Biochemist: The target is thioredoxin from Larkinella rosea: MKYSDSRPHPAPIAKAVLLIFMPPERTARSQRASVRSLANSLQQHLGNQARVLKIDEATQPDVFRSFEITQTPSFVLVRQGVELWRQVGMTDEELLTLLSKRLQTS

The starting nanobody, numbered sequentially, is: QVKLEESGGGLVQAGGSLRLSCAASGSTSRILYMGWFRQAPGKEREFVADITWDDGDTYYADSVKGRFTIYRDNYKNTVYLQMNSLKPEDTAVYYCNALGIRGFGFYWGQGTQVTVSS

Modelled complex:
């Protein structure tokens, strides 16, 4: 590993990030609870492979705009600045399988 | 562009403590999380700890749980890693990592060496 060089060095490979765009609390409370439970389960199963981040439009509208999110829930997998995959809406029984597959091929 | 600058590494005897710092500068619009990875000689890089910027949620690797604490400064784009009860197996280059909202880039520091002697 080289230090003090003026040029960028290759960075260590970061773990992936799963962004979960949450249903709004005021108008979709039941669905929001289901997505929160799913987010917790995904974090447990993914361990160090990915960091699960819940994104609320009320506090983080810039993230919604950057990913052009118009429906919730939405799921976006990112690694090293690259979007690997996204899904609009719930298909919870296959989501862990899809994510595991995507994380293994990279 | 976000730049990450680590500091606080050095040589310490087993059982000792160090505090690493990572300051973010440049285009530091909303950071989503900051954290640490490490790489020992001849080993693969491994996750150490991270903290989310919005709600302060922390996550630790099992090997450092109870000994290391990650925390942030509310007034600076800076994260700290307090490392207590250091062991020789903690010897590694420690890299700061951040995920930023604009461009969704992963940003990495140049690393800071931590050496724990027996």
């Amino acid at each position: 590993m080289k230090y003090s060089d003026s040029r960028p060095h290759p960075a260590p490979i970061a773990k992936a990030v799963l962004l979960i765009f949450m249903p709004p609390e005021r108008t979709a409370r039941s669905q929001r609870a289901s997505v929160r439970s799913l987010a917790n389960s995904l974090q447990q199963h993914l361990g160090n492979q990915a960091r699960v981040l819940k994104i609320d439009e009320a506090t983080q509208p810039d993230v919604f705009r950057s990913f052009e999110i118009t429906q919730t829930p939405s799921f976006v997998l990112v690694r090293q600045g690259v979007e690997l995959w996204r899904q609009v809406g719930m298909t919870d029984e296959e989501l862990l399988t899809l994510l595991s597959k995507r994380l293994q091929t990279s | 562009q976000v730049k990450l600058e680590e500091s606080g590494g050095g040589l310490v005897q087993a059982g000792g403590s160090l505090r690493l710092s990572c300051a973010a500068s440049g285009s530091t619009s909303r950071i989503l999380y900051m954290g640490w990875f490490r790489q020992a000689p001849g080993k693969e890089r491994e996750f150490v700890a991270d903290i989310t910027w919005d709600d302060g949620d922390t996550y630790y690797a099992d090997s450092v749980k109870g000994r290391f604490t990650i925390y942030r400064d509310n007034y600076k784009n800076t994260v700290y890693l307090q490392m207590n009860s250091l062991k020789p197996e903690d010897t590694a280059v420690y890299y700061c990592n951040a995920l930023g909202i604009r461009g969704f880039g992963f940003y990495w520091g140049q690393g800071t060496q931590v050496t724990v002697s027996s």

Structural biologist: Every structure and binding outcome here is a computed prediction, with no assay behind it.

Biochemist: The first round makes Y33L in the binder's CDR1. What happens?

Structural biologist: It is predicted to improve binding, and becomes the working design. The tyrosine rests against target L53, whereas the leucine meets target R51, which binder Y59 now contacts too. A smaller side chain may let the binder settle around that arginine.

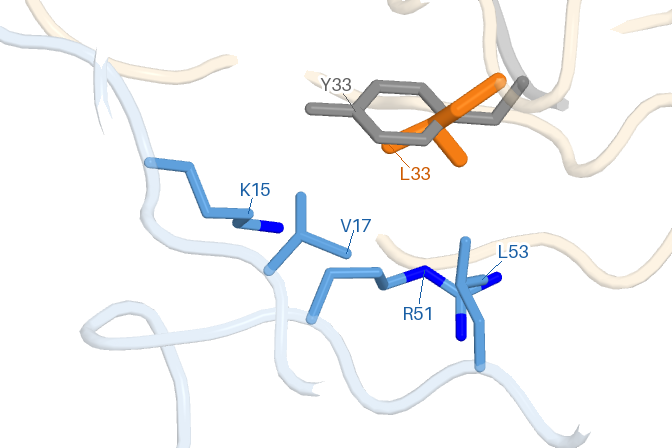
Y33L near target R51 and L53, with the old side chain gray, the new one orange and target residues blue. Each close-up shows one of several predicted models, with close polar atoms joined by dashes; the text goes by what most predictions agree on, which may be fewer bonds.

Biochemist: What about L33M+T52L+Y59F+F106L?

Structural biologist: It comes out far behind in the prediction and is dropped. Beforehand, binder L33 touches target R51, Y59 hydrogen-bonds to the target's G47 backbone, and F106 meets target A14 and Q80. The mutant has no reliable modelled placement, so I can't trace the cause.

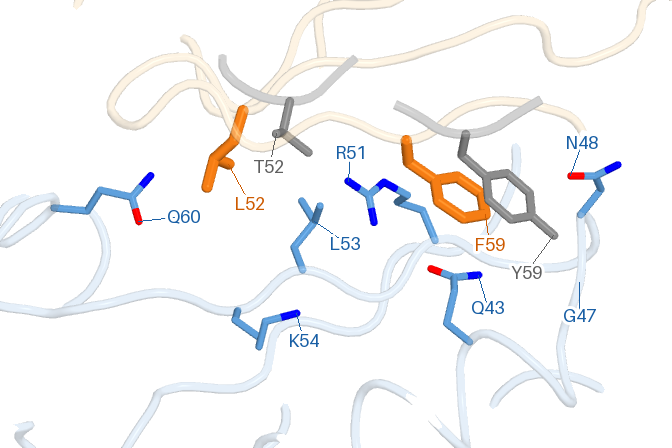
Y59F and T52L with target Q43, G47, R51 and L53.

Biochemist: And T52Q+R102I, in CDR2 and CDR3?

Structural biologist: The pair is predicted to strengthen binding and is carried forward. Where threonine only grazes the target, the longer glutamine lies against L53 and hydrogen-bonds to the K54 backbone. The binder shifts, its D57 forming a salt bridge with target K54. Position 102 has no stable contact either way, but the credit can't be divided.

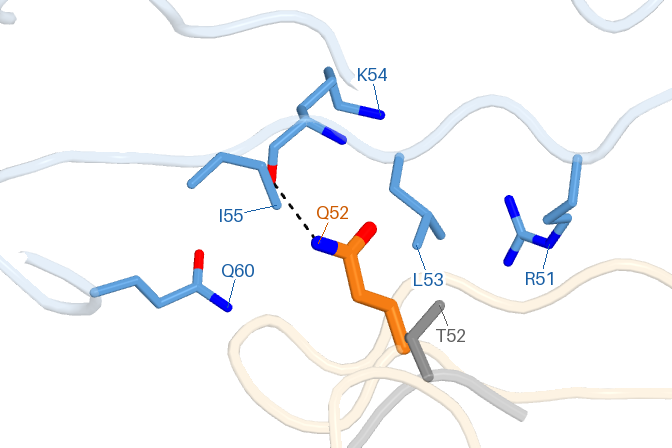
T52Q beside target L53 and K54.

Biochemist: How does L32I+L99D fare?

Structural biologist: Predicted binding is about unchanged, so the working design stays. Binder residue 32 moves from target L53 to Q60, and aspartate gives up leucine's contact with target V17. In the shifted pose, binder F104 loses hydrophobic partners while I101 gains target L19 and L53, perhaps compensating.

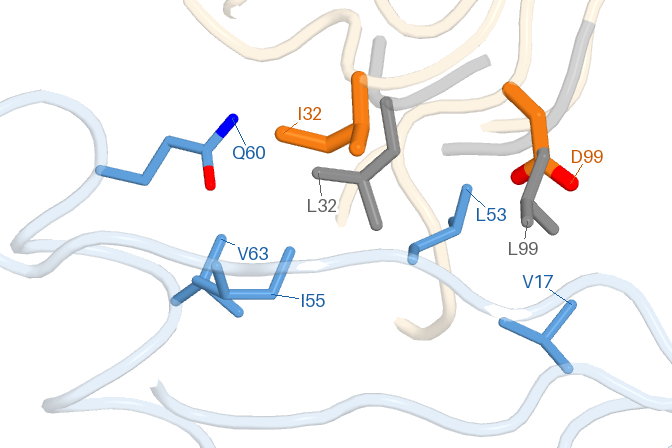
L32I and L99D with target V17, L53 and Q60.

Biochemist: Next is L33F+Y59D.

Structural biologist: The predicted effect is strongly negative, and the pair is discarded. Both original residues touch target R51, with Y59 also reaching Q43. Aspartate might seem a natural partner for arginine, but no trustworthy pose emerges to show what either replacement does.

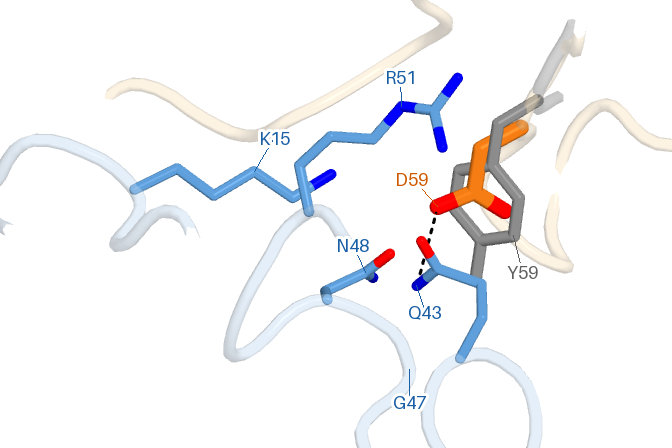
Y59D with target Q43 and R51.

Biochemist: What does D54A+F104L do?

Structural biologist: It is predicted to bind more weakly and isn't kept. Binder D54 hydrogen-bonds to target T59 and leans on Q60; alanine cannot make that side-chain bond and hardly reaches either. At 104, leucine retains target F67 and V78 but loses V17 and L19. Either loss could matter.

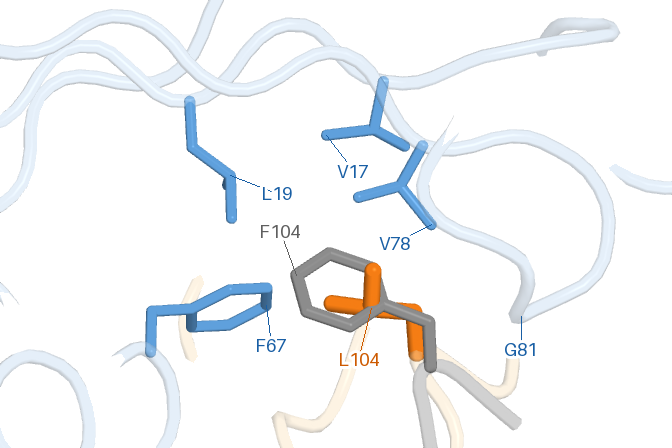
F104L among target V17, L19, F67 and V78.

Biochemist: And Y59F+L99S?

Structural biologist: This is predicted to impair binding, so it is set aside. Phenylalanine still meets target Q43 and R51, but the small, polar serine leaves target V17. The binder also shifts, its F104 losing target L19 and F67. Reduced hydrophobic contact may contribute, though L99D gives up V17 too, in a pair with no predicted cost.

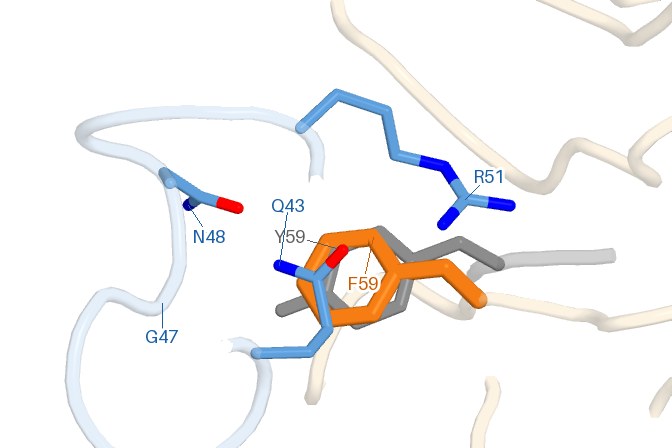
Y59F beside target Q43, G47 and R51.

Biochemist: What about F104L alone?

Structural biologist: It comes out level in the prediction and isn't adopted. Leucine again contacts only F67 and V78 of the ring's four target partners, but gains a backbone-to-backbone hydrogen bond with target G81. That points to D54A as the likelier liability in the earlier pair.

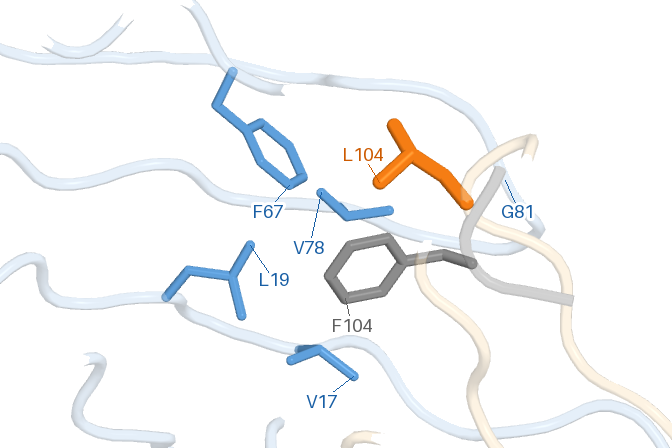
F104L with target F67, V78 and G81.

Biochemist: Now I101Y+G103S+F104L+F106Y, all in CDR3.

Structural biologist: The set comes out ahead in the prediction and becomes the working design. Isoleucine at 101 touches only target V63, while tyrosine spans D62, V63 and S66 along a helix. Binder L104 makes its backbone bond to target G81, and Y106 gains target A14 and a hydrogen bond to the K15 backbone. Residue 103 remains peripheral. Broader coverage plausibly helps, but no single mutation can claim the gain.

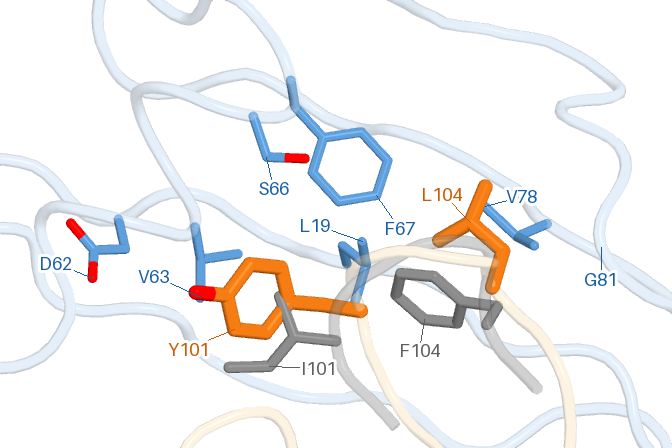
F104L and I101Y with target D62, V63, S66, F67 and V78.

Biochemist: What follows from Y101E?

Structural biologist: Predicted binding hardly moves, and tyrosine stays. Glutamate keeps target V63, loses the contacts with D62 and S66, and puts its negative charge near that of D62. The contacts don't explain this tolerance, but the ring appears dispensable.

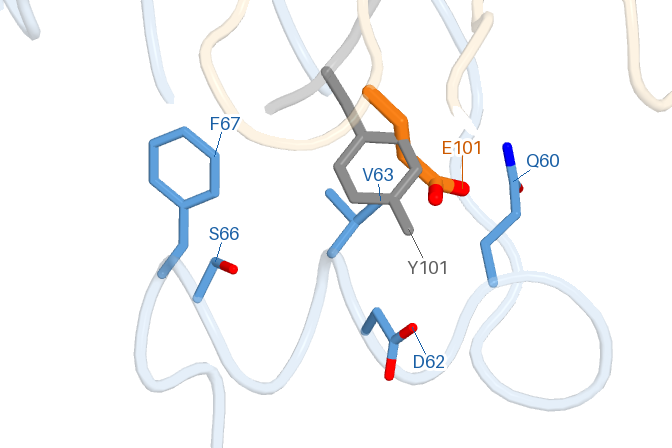
Y101E beside target D62, V63 and S66.

Biochemist: And L99F+G100S?

Structural biologist: Together they are predicted to bind more tightly, and both are kept. Leucine reaches only target V17, whereas phenylalanine bridges V17 and V78, two hydrophobic strand residues. Position 100 makes no lasting contact before or after. Burying more nonpolar surface is a reasonable explanation, although serine could also influence the loop's shape.

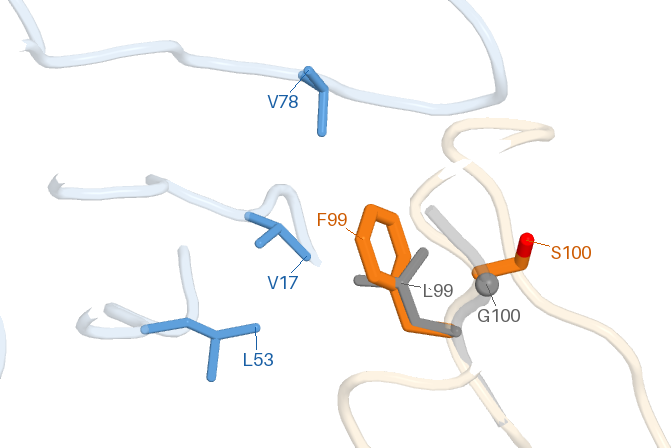
L99F and G100S with target V17 and V78.

Biochemist: How about L32Y+D54I+Y101E+S103K?

Structural biologist: That is predicted to weaken binding greatly, and it is dropped. Binder Y32 adds target Q60 and V63 to L53, but I54 loses the hydrogen bond to target T59, E101 retains only V63, and K103 stays marginal. The pose shifts, and binder D57 trades its salt bridge with target R51 for one with K54. The new contacts apparently don't replace the old ones.

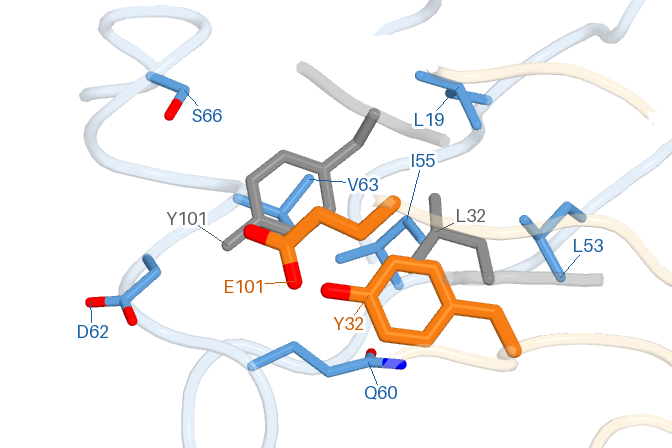
L32Y and Y101E with target L53, Q60, D62 and V63.

Biochemist: Next comes L33V+D54G+Y59T+Y101F.

Structural biologist: It falls far behind in the prediction, leaving the working design as it is. Phenylalanine preserves the helix contacts at 101, but the other replacements are all smaller: valine loses target R51, glycine loses the bond to T59, and threonine loses Q43 and R51. Binder D57 also lets go of R51. Stripping that arginine of partners is a plausible cause.

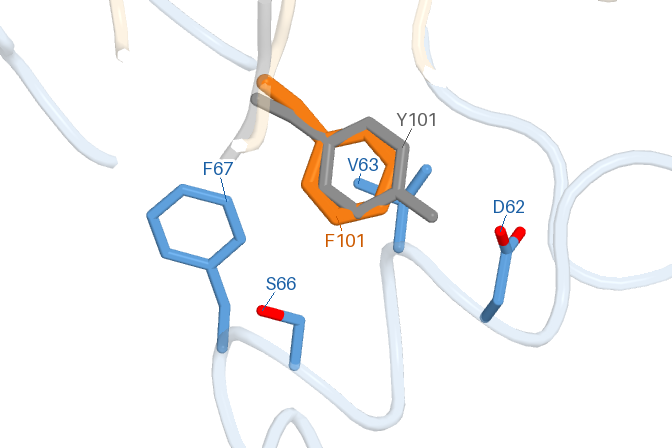
Y101F against target D62, V63 and S66.

Biochemist: What does Q52F do?

Structural biologist: The predicted effect is neutral, so glutamine remains. The ring gives up the hydrogen bond to the target's K54 backbone and lies against L53 and I55. That bond seems replaceable.

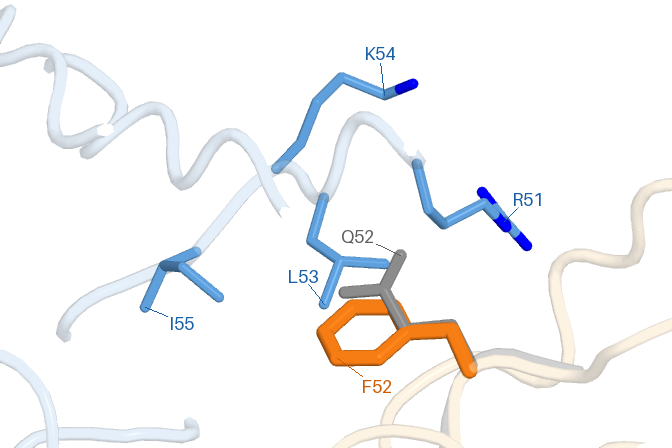
Q52F with target L53, K54 and I55.

Biochemist: And F99N?

Structural biologist: It is predicted to impair binding severely and isn't kept. Polar asparagine loses target V78 and only brushes V17, and new salt bridges elsewhere don't make up for it. The hydrophobic ring appears important here. The earlier pair containing L99D is tolerated, but it starts from leucine, with a different CDR3 and a shift in pose.

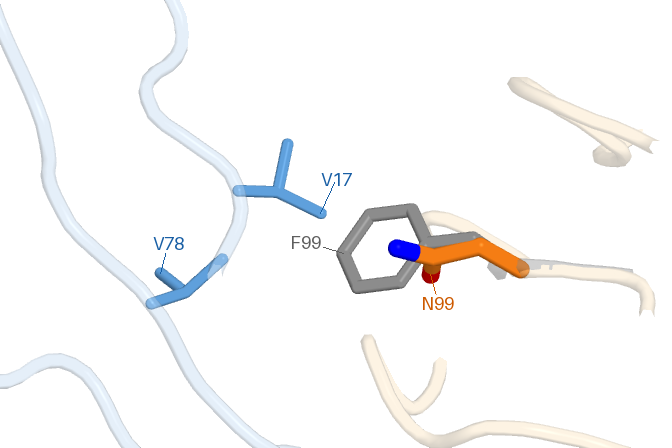
F99N near target V17 and V78.

Biochemist: What about Q52S?

Structural biologist: Predicted binding stays much the same, and so does the working design. Serine loses the backbone bond to target K54 and scarcely reaches R51 or L53. With both large and small residues tolerated, glutamine's contacts look optional at this stage, which cautions against crediting them for the gain from T52Q+R102I.

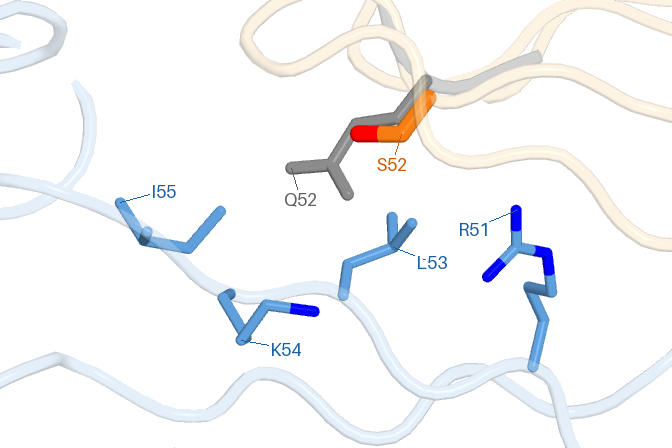
Q52S with target R51, L53 and K54.

Biochemist: How does L32I+L33F fare?

Structural biologist: It is predicted to bind far more weakly and is discarded. Isoleucine loosens the contact with target L53, while phenylalanine keeps L53 but swaps R51 for V17. Binder D57 loses both its salt bridge and its backbone hydrogen bond to target R51. A ring at 33 may disturb that arrangement, consistent with Y33L, though L32I could contribute.

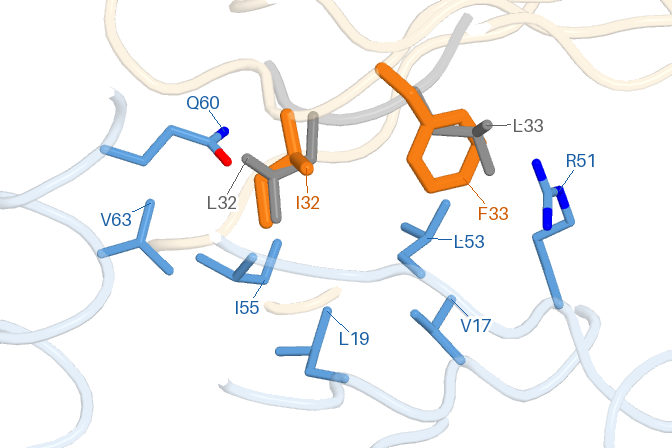
L32I and L33F with target V17, R51 and L53.

Biochemist: And Y59H?

Structural biologist: It makes no real difference in the prediction, and tyrosine is retained. Histidine touches the same target residues, Q43 and R51, suggesting that another flat ring can do the job.

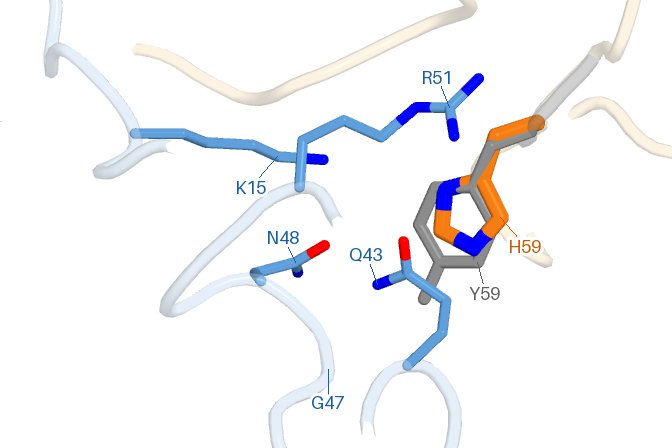
Y59H beside target Q43 and R51.

Biochemist: Which design is best overall?

Structural biologist: The working design reached with L99F+G100S. It comes out far ahead of the start in the prediction, with a confidently modelled interface, and carries Y33L+T52Q+L99F+G100S+I101Y+R102I+G103S+F104L+F106Y. Its sequence is: QVKLEESGGGLVQAGGSLRLSCAASGSTSRILLMGWFRQAPGKEREFVADIQWDDGDTYYADSVKGRFTIYRDNYKNTVYLQMNSLKPEDTAVYYCNAFSYISLGYYWGQGTQVTVSS

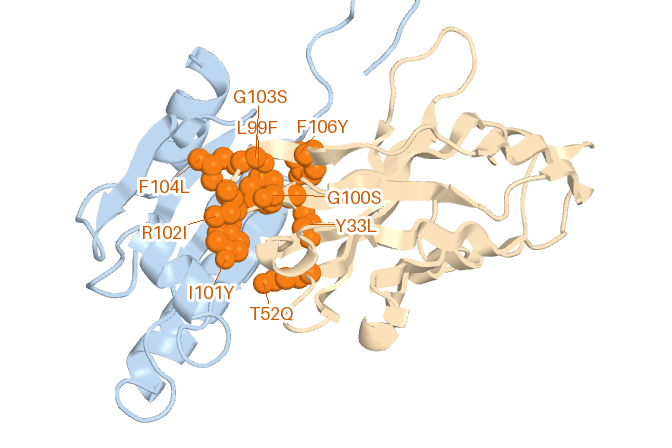
The final complex, with the target pale blue, the binder pale orange and side chains that differ from the start as orange spheres.

Biochemist: So what does this target want from a binder?

Structural biologist: The predictions favor hydrophobic cover for its V17, V78 and F67. Binder position 99 does best with phenylalanine, and F99N is the clearest single warning against a small polar residue there. At 104, leucine and phenylalanine both serve.

They also favor surrounding the target's R51 and neighboring L53. The binder supplies leucines at 32 and 33, salt bridges from D50 and D57, and a ring at 59, either tyrosine or histidine. Binder D54 adds a hydrogen bond to target T59. Every variant replacing D54, putting phenylalanine at 33 or losing the D57 bridge to R51 falls behind in the prediction, although each carries several mutations, so those are cautions rather than isolated effects.

Binder Y101 and Y106 extend the interface to the target's helix around V63 and its loop at A14 and K15, but 101 tolerates glutamate, and 52 accepts glutamine, phenylalanine or serine. Those two positions leave room for variation, while the predictions argue against giving up the hydrophobic ring at 99 or the partners of target R51 for extra contacts elsewhere.